Scientist: A tryptophan stands on one strand of this site, just before a loop carrying threonine, leucine and proline. The target is a lactococcin 972 family bacteriocin from Corynebacterium, possibly just one domain of it, and the design is a helical minibinder of 85 residues.

The target sequence is: MAELLGEAAPAFTTYWASVGRKVRYPAGGGTWEYGFWDAKARSYFTVNRCHTSTVIVNDRTQRSINTRGGQKSIAELWATNLPGTKDSYYYNFC

The starting binder is: NNPEEEERNEIALFAKVNATYALYLAGREPKDEEELKEAARKVGSKEIREIILAELDGLKNSSSKALRKAARYMRRVLREVAAEQ

Co-folded model of the target and the binder:
């Protein structure tokens, strides 16, 4: 159920130690890659219908463009990953 | 310009910032400021510097003395490098 809403995809809090790239395969299809690496919080989603991805770091938000099926949606934010930083990662369908 | 080298330098600056506040959390301090200055000098992007400075500014009222110290130190160094450029 959470995967069908997109915005209910897991939200993670990270600290300056990198959490790394994670890969999930939502029940509704597609490949979702997310996490913090190389100084960016990242949410990438590939699925065979219109979709988006989003990252939130504290008060900063980046949502990808609406992305065609088969293409990877990209949301990224530079971050220092200071202690207490809250990072959230989402995907959604259009 | 070489976009890949520029990105590596930007990543390295974030890594140095992360390493610096980790040192303060461990109850230590940097022995000198040259490594942070050199990392910052290699980054020409004003946007990247402003992102880091804003995040550090968010720590000025932290309940952690170590984080307040780290933030004051790094903000000063980064502003000094910016003034050189």
């Amino acid at each position: 159920m959470a995967e069908l809403l997109g915005e209910a995809a897991p939200a993670f809090t990270t600290y300056w130690a990198s959490v790394g790239r994670k890969v999930r395969y939502p029940a509704g299809g597609g490949t979702w890659e997310y996490g913090f690496w190389d100084a960016k919080a990242r949410s990438y989603f590939t699925v065979n219908r219109c979709h988006t991805s989003t990252v939130i770091v504290n008060d900063r938000t980046q949502r990808s463009i609406n992305t065609r099926g088969g293409q990877k949606s990209i949301a990224e934010l530079w971050a220092t990953n200071l202690p207490g930083t809250k990072d959230s990662y989402y995907y959604n369908f259009c | 310009n070489n976009p890949e080298e520029e990105e590596r330098n930007e990543i390295a600056l974030f890594a140095k910032v992360n390493a610096t506040y980790a040192l303060y959390l461990a109850g230590r301090e940097p022995k000198d400021e040259e490594e942070l200055k050199e990392a910052a000098r290699k980054v020409g992007s004003k946007e990247i510097r402003e992102i880091i400075l804003a995040e550090l500014d968010g720590l000025k009222n932290s309940s952690s003395k170590a984080l307040r110290k780290a933030a004051r130190y790094m903000r000063r160094v980064l502003r000094e490098v910016a003034a050189e450029q």

How do the two meet?

Colleague: Every structure here is computed, and each change in binding is a prediction model's judgment of the interface, with nothing measured. On the binder's first helix, E10, I11 and F14 gather around the target's W78, while N18 and Y21 follow the target loop from T80 to P83. On the third helix, I48 touches W78, E55 engages target R60 and T80, and L59 meets target L82. L67, on the fourth helix, rests against P83.

Scientist: What does Y21T+S63D do to the binder?

Colleague: It gives a predicted gain in binding. Y21 lies against target L82 and P83 and hydrogen bonds to the backbone of N81, whereas the smaller threonine keeps only the L82 contact. Position 63, in a binder loop, has no lasting contact before or after. Shedding contacts does not explain the gain, and neither mutation can be credited alone. This mutant becomes the parent, the design on which further mutations are made.

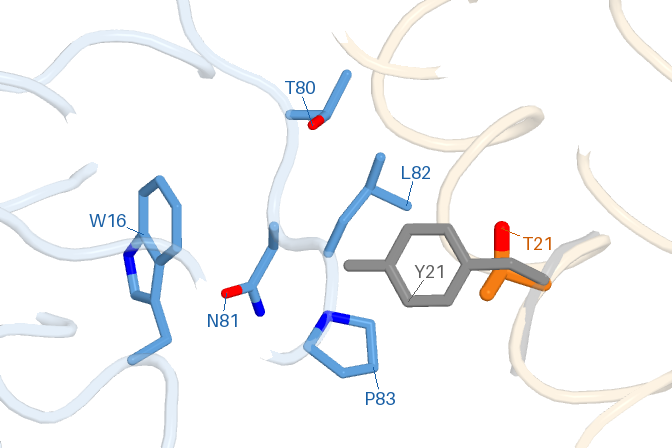
Y21T is shown near target N81, L82 and P83, with the old side chain gray, the new one orange and target residues blue. The close-ups each come from a single predicted structure, whose polar contacts are dashed; the description keeps to bonds found in a majority of the models.

Scientist: How does I11V+E55Q+L67Y compare with that parent?

Colleague: It is predicted to impair binding severely. The model cannot place the mutant reliably, so only the old contacts offer clues. Valine shortens I11, which touches target D38 and W78, and tyrosine adds bulk beside P83. Glutamine can still hydrogen bond, but lacks the charge for E55's salt bridge to target R60. Any of these could matter, and the parent stays.

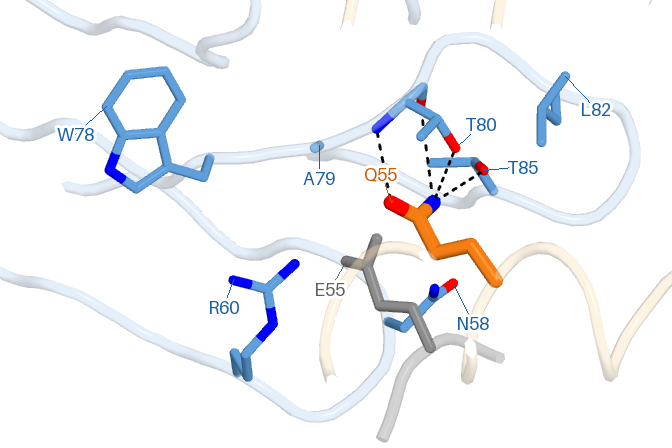
E55Q is shown with target R60, W78 and T80.

Scientist: And I11L+N18F, both on the first helix?

Colleague: That brings a large predicted loss, with no trustworthy bound structure. Leucine moves the branch point of the side chain beside target D38 and W78. In this parent N18 only grazes target T80, N81 and L82, and a phenyl ring may fit poorly along their polar backbone. Neither mutation is kept.

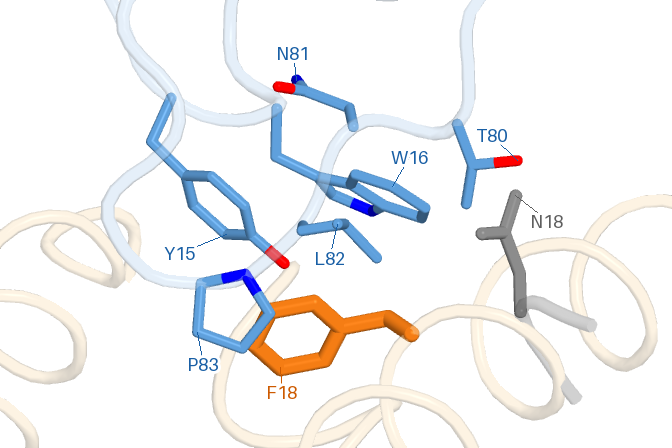
N18F is shown with target W16, T80, N81 and L82.

Scientist: What about I48L+E55Y on the third helix?

Colleague: By the model, this mutant is far less likely to bind, and its placement is uncertain. In the parent, I48 leans on target W78, while E55 pairs with R60 and hydrogen bonds to both the side chain and backbone of T80. A bulky, neutral tyrosine probably cannot reproduce that network, though the reshaped residue 48 may contribute too.

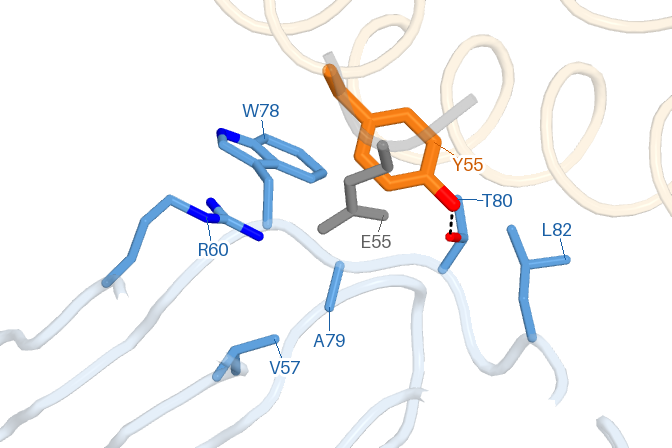
E55Y appears beside target V57, R60 and T80.

Scientist: What happens with E10Y alone?

Colleague: Binding is predicted to improve. Both glutamate and tyrosine at this first-helix position lie against target W78, and in the mutant the binder's E7 joins them. The ring may offer the tryptophan a broader surface, or the benefit may come through that neighboring contact. E10Y is carried forward.

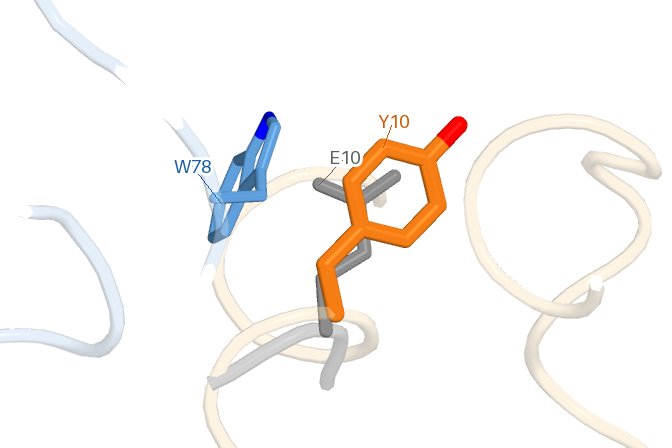
E10Y is shown beside target W78.

Scientist: And Y10R at the same position?

Colleague: Predicted binding is about unchanged. Arginine also rests on target W78, plausibly using its long chain and flat guanidinium group, so an aromatic ring does not seem essential here. The parent keeps Y10.

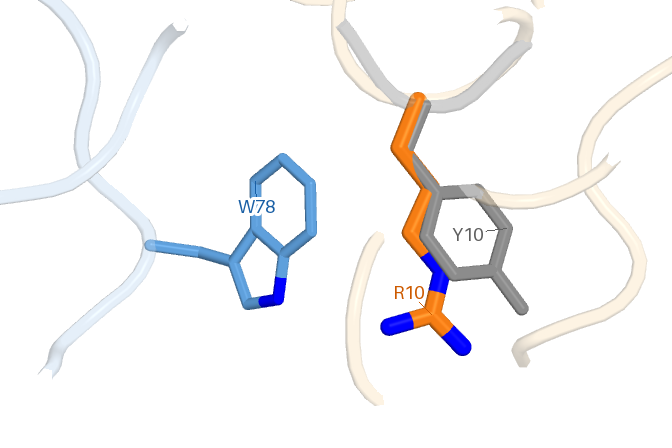
Y10R is shown beside target W78.

Scientist: How does E7I+I51Q fare?

Colleague: It suffers a large predicted loss, and the model finds no convincing way to dock it. In the parent, E7 touches target W78, and I51 on the third helix lies against both W78 and R60. Glutamine puts a polar amide into that packing, while isoleucine removes a charge at position 7. Their effects cannot be separated.

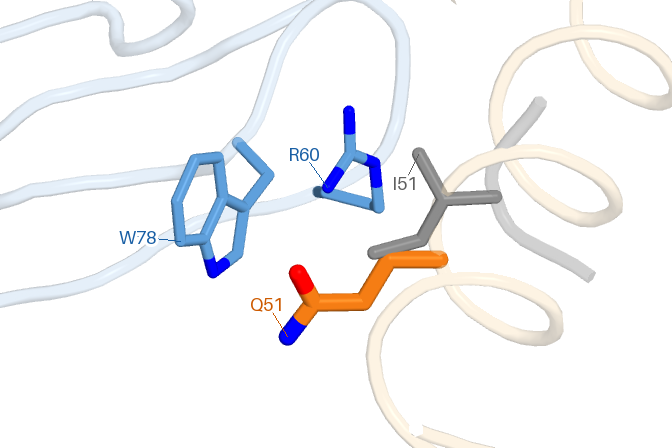
I51Q appears with target R60 and W78.

Scientist: What comes of E7D+Y10E+N18Q?

Colleague: This mutant is more likely to bind, by the model. The shorter D7 and the restored E10 both maintain contact with target W78. In the parent, N18 now touches target N81 and hydrogen bonds to its backbone; glutamine, one methylene longer, bonds to the backbone of T80 instead. That reach may suit the loop better, although this mutant alone cannot assign the credit. All three mutations enter the new parent.

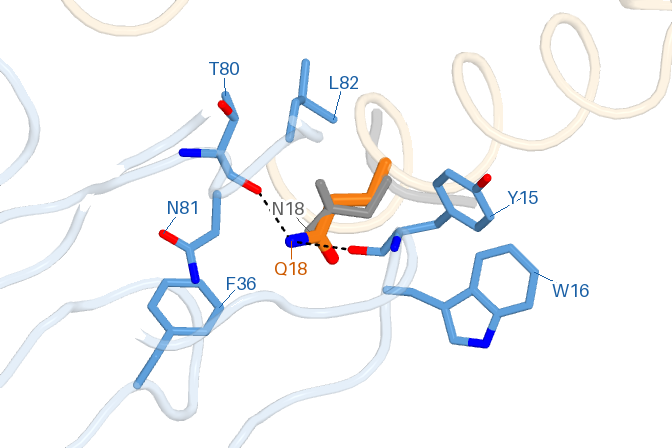
N18Q is shown with target W16, T80 and N81.

Scientist: From there, what does I11L+T21V+I51Y do?

Colleague: It is predicted to impair binding greatly, leaving no dependable complex to inspect. Binder I11 and I51 both touch target W78 in the parent, so altered branching at one and a large ring at the other may spoil the fit. Valine also removes the hydroxyl of T21 beside target L82. The parent is retained.

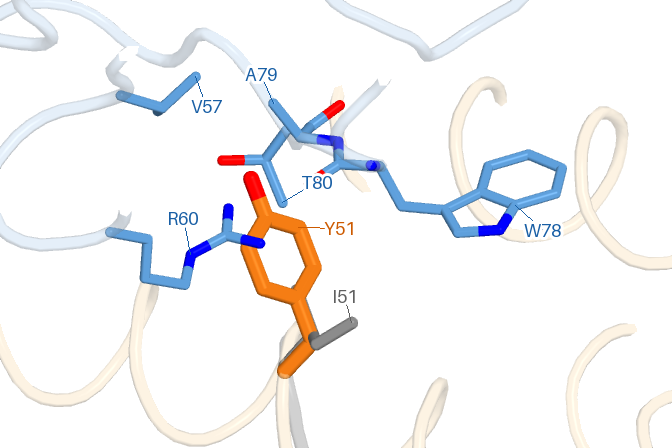
I51Y is laid onto the parent's pose near target V57, R60 and W78.

Scientist: And F14Y+I52H+E55N?

Colleague: The predicted loss is large, and the binding arrangement is unresolved. All three original residues touch target T80, with F14 also covering A39, W78 and A79. Tyrosine and histidine bring polar groups into that packing, and asparagine is both shorter than E55 and unable to form its salt bridge with R60. Several supports around T80 are probably disturbed together.

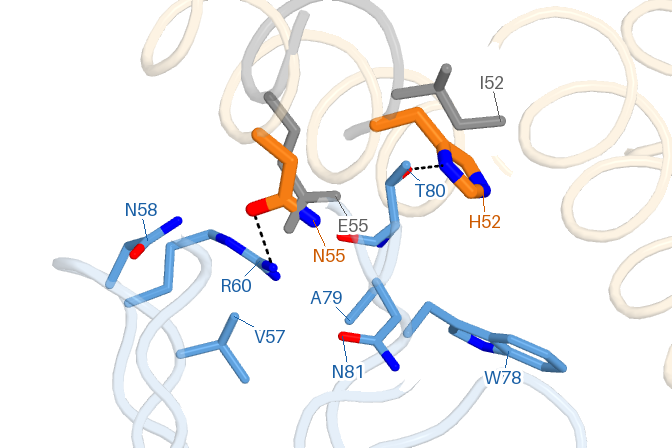
E55N and I52H are shown with target R60, W78 and T80.

Scientist: What is the result for F14A+V17L?

Colleague: Binding becomes much less likely in the model, which settles on no reliable orientation. Alanine removes the ring spanning target A39, W78, A79 and T80, presumably leaving a hollow. V17, a turn along the same helix, only brushes T80 and L82. Enlarging it does not rescue this mutant and could carry its own cost.

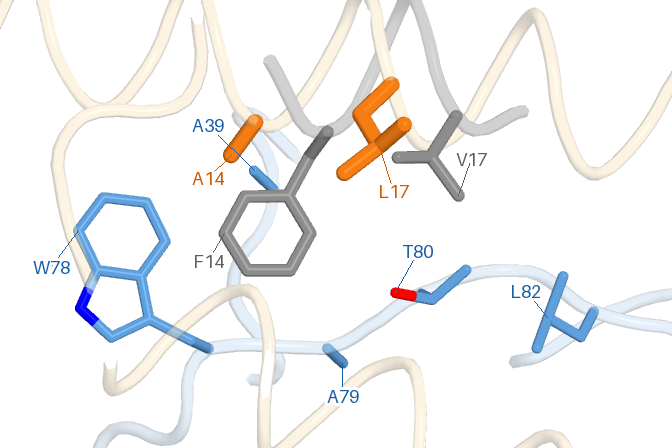
F14A and V17L appear with target A39, W78, T80 and L82.

Scientist: How about D7F+T21F?

Colleague: That is a large predicted loss. Each phenylalanine keeps its predecessor's partner, target W78 for position 7 and L82 for position 21, but binder I51 loses contact with W78. The bulky rings may shift the binder enough to loosen the third helix's packing. Touching the same residues does not guarantee an equally good fit.

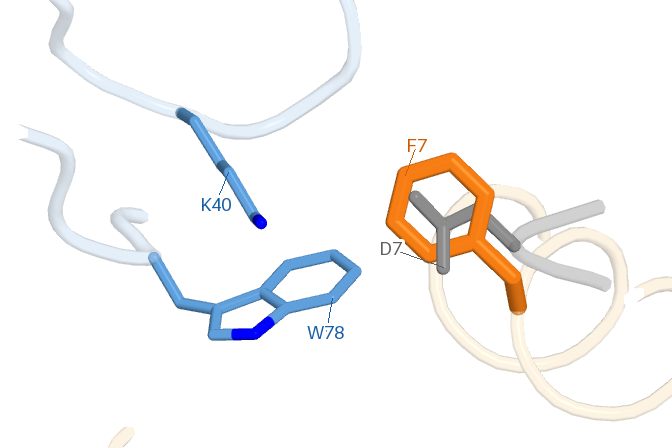
D7F is shown near target K40 and W78.

Scientist: What does N2Y do?

Colleague: It makes essentially no difference to predicted binding. Position 2 lies in a loop at the binder's amino terminus, where neither side chain keeps a steady hold on the target. The ring probably has nothing to engage, and N2 stays.

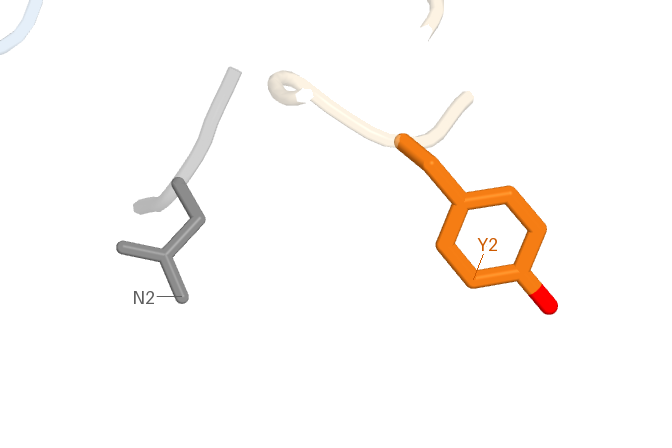
N2Y is shown with the old binder laid onto the new pose and no target residue close enough to draw.

Scientist: And D7M+F14V+L56Y?

Colleague: Together they are predicted to impair binding sharply. M7 gives up the contact with target W78, V14 reaches only A39, and the unchanged binder I11 also leaves W78. On the third helix, Y56 settles against target L82, which L56 merely skims. That added packing apparently cannot offset what disappears around the tryptophan.

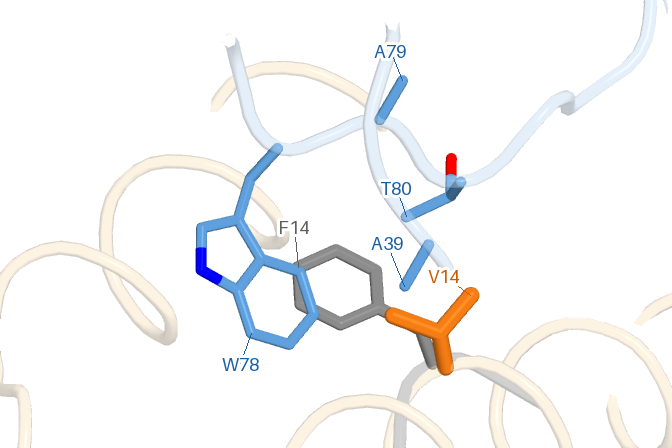
F14V appears with target A39, W78, A79 and T80.

Scientist: What happens with E10D+F14Y+L25G?

Colleague: The mutant is far less likely to bind, by the model, and has no credible docked position. Aspartate shortens the side chain reaching target W78, and tyrosine adds a hydroxyl where F14 nestles into the site. L25 has only a glancing contact with target P83, but glycine could weaken the first helix itself. With F14Y again accompanied by other mutations, its own cost remains unknown.

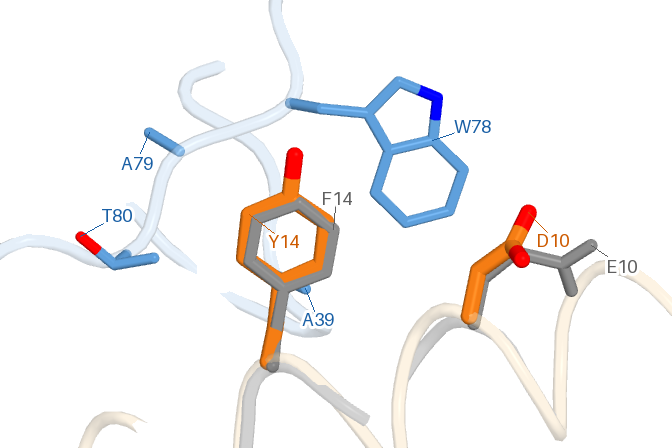
F14Y and E10D are shown with target A39, W78 and T80.

Scientist: What about the reversion Q18N by itself?

Colleague: It gives a predicted loss. The hydrogen bond moves from the backbone of target T80 back to that of N81, and new packing of N18 on N81 and binder I51 on target R60 does not compensate. This isolates position 18: glutamine is favored over asparagine in this parent, plausibly because its length suits the T80 bond. Q18 stays.

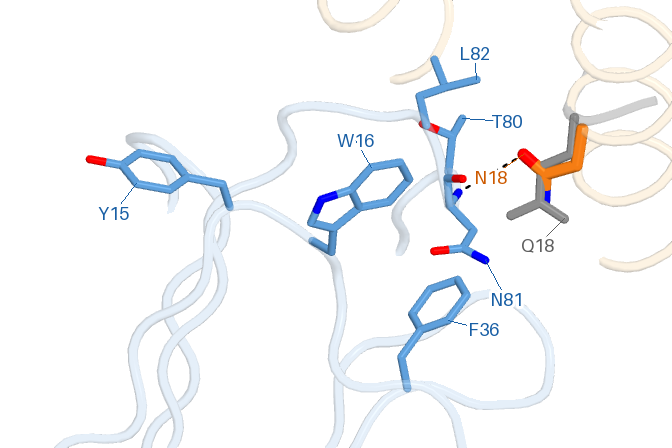
Q18N is shown with target W16, T80 and N81.

Scientist: How does Q18W+A22L+I51L turn out?

Colleague: A large loss is predicted, with too uncertain a structure to read new contacts. Tryptophan replaces the amide that bonds to the backbone of target T80, and leucine reshapes residue 51 against W78. A22, on the first helix, has no persistent target contact, so extra bulk there might act through the binder's own packing. None of these is kept.

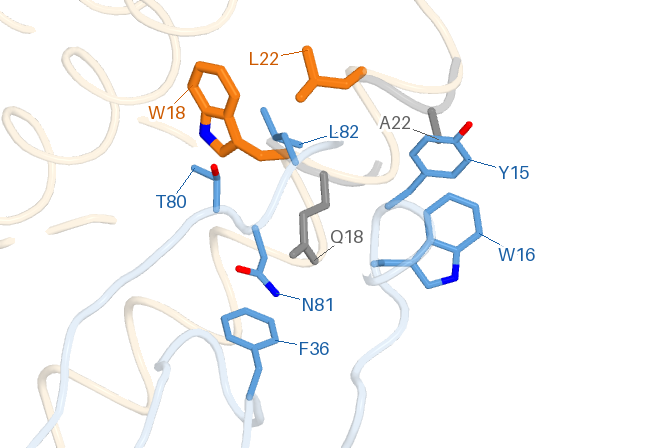
Q18W and A22L are laid onto the parent's pose near target W16, T80, N81 and L82.

Scientist: Which design comes out best overall?

Colleague: The current parent, which carries E7D+N18Q+Y21T+S63D relative to the start, with position 10 back at glutamate. It shows a large predicted gain over the starting binder, and its interface is modelled with confidence.

Its sequence is: NNPEEEDRNEIALFAKVQATTALYLAGREPKDEEELKEAARKVGSKEIREIILAELDGLKNSDSKALRKAARYMRRVLREVAAEQ

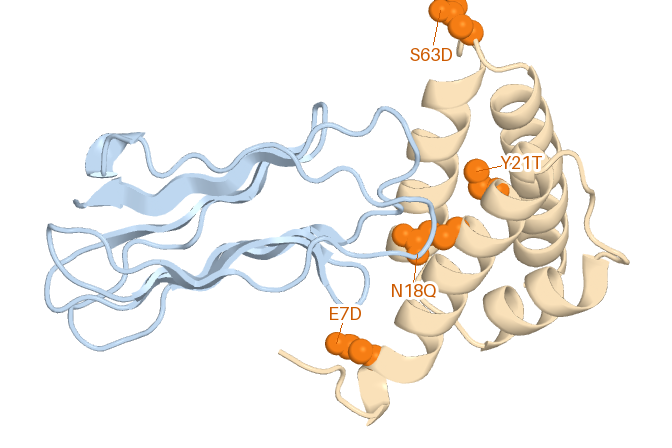
The whole final complex shows the target in pale blue and the binder in pale orange, with side chains that differ from the start as orange spheres.

Scientist: So what does this target want from a binder?

Colleague: The predictions favor a closely fitted hydrophobic surface around target W78, built from binder I11, F14, I48 and I51, with D7 and E10 alongside. Position 10 looks adaptable, since tyrosine improves on glutamate in an earlier parent and arginine does about as well as tyrosine. At target T80, they favor packing from F14 and I52 combined with polar side chains of suitable reach: glutamine at 18 for the backbone hydrogen bond, and glutamate at 55, which also pairs with target R60. Farther along, binder T21 and L59 meet L82, and L67 meets P83.

They argue against shrinking or hydroxylating F14, reshaping the isoleucines, neutralizing E55, or putting large rings at 18 or at 7 and 21 together. Those warnings all come from combined mutations, so they are less certain for any single position than the predicted preference for glutamine over asparagine at 18.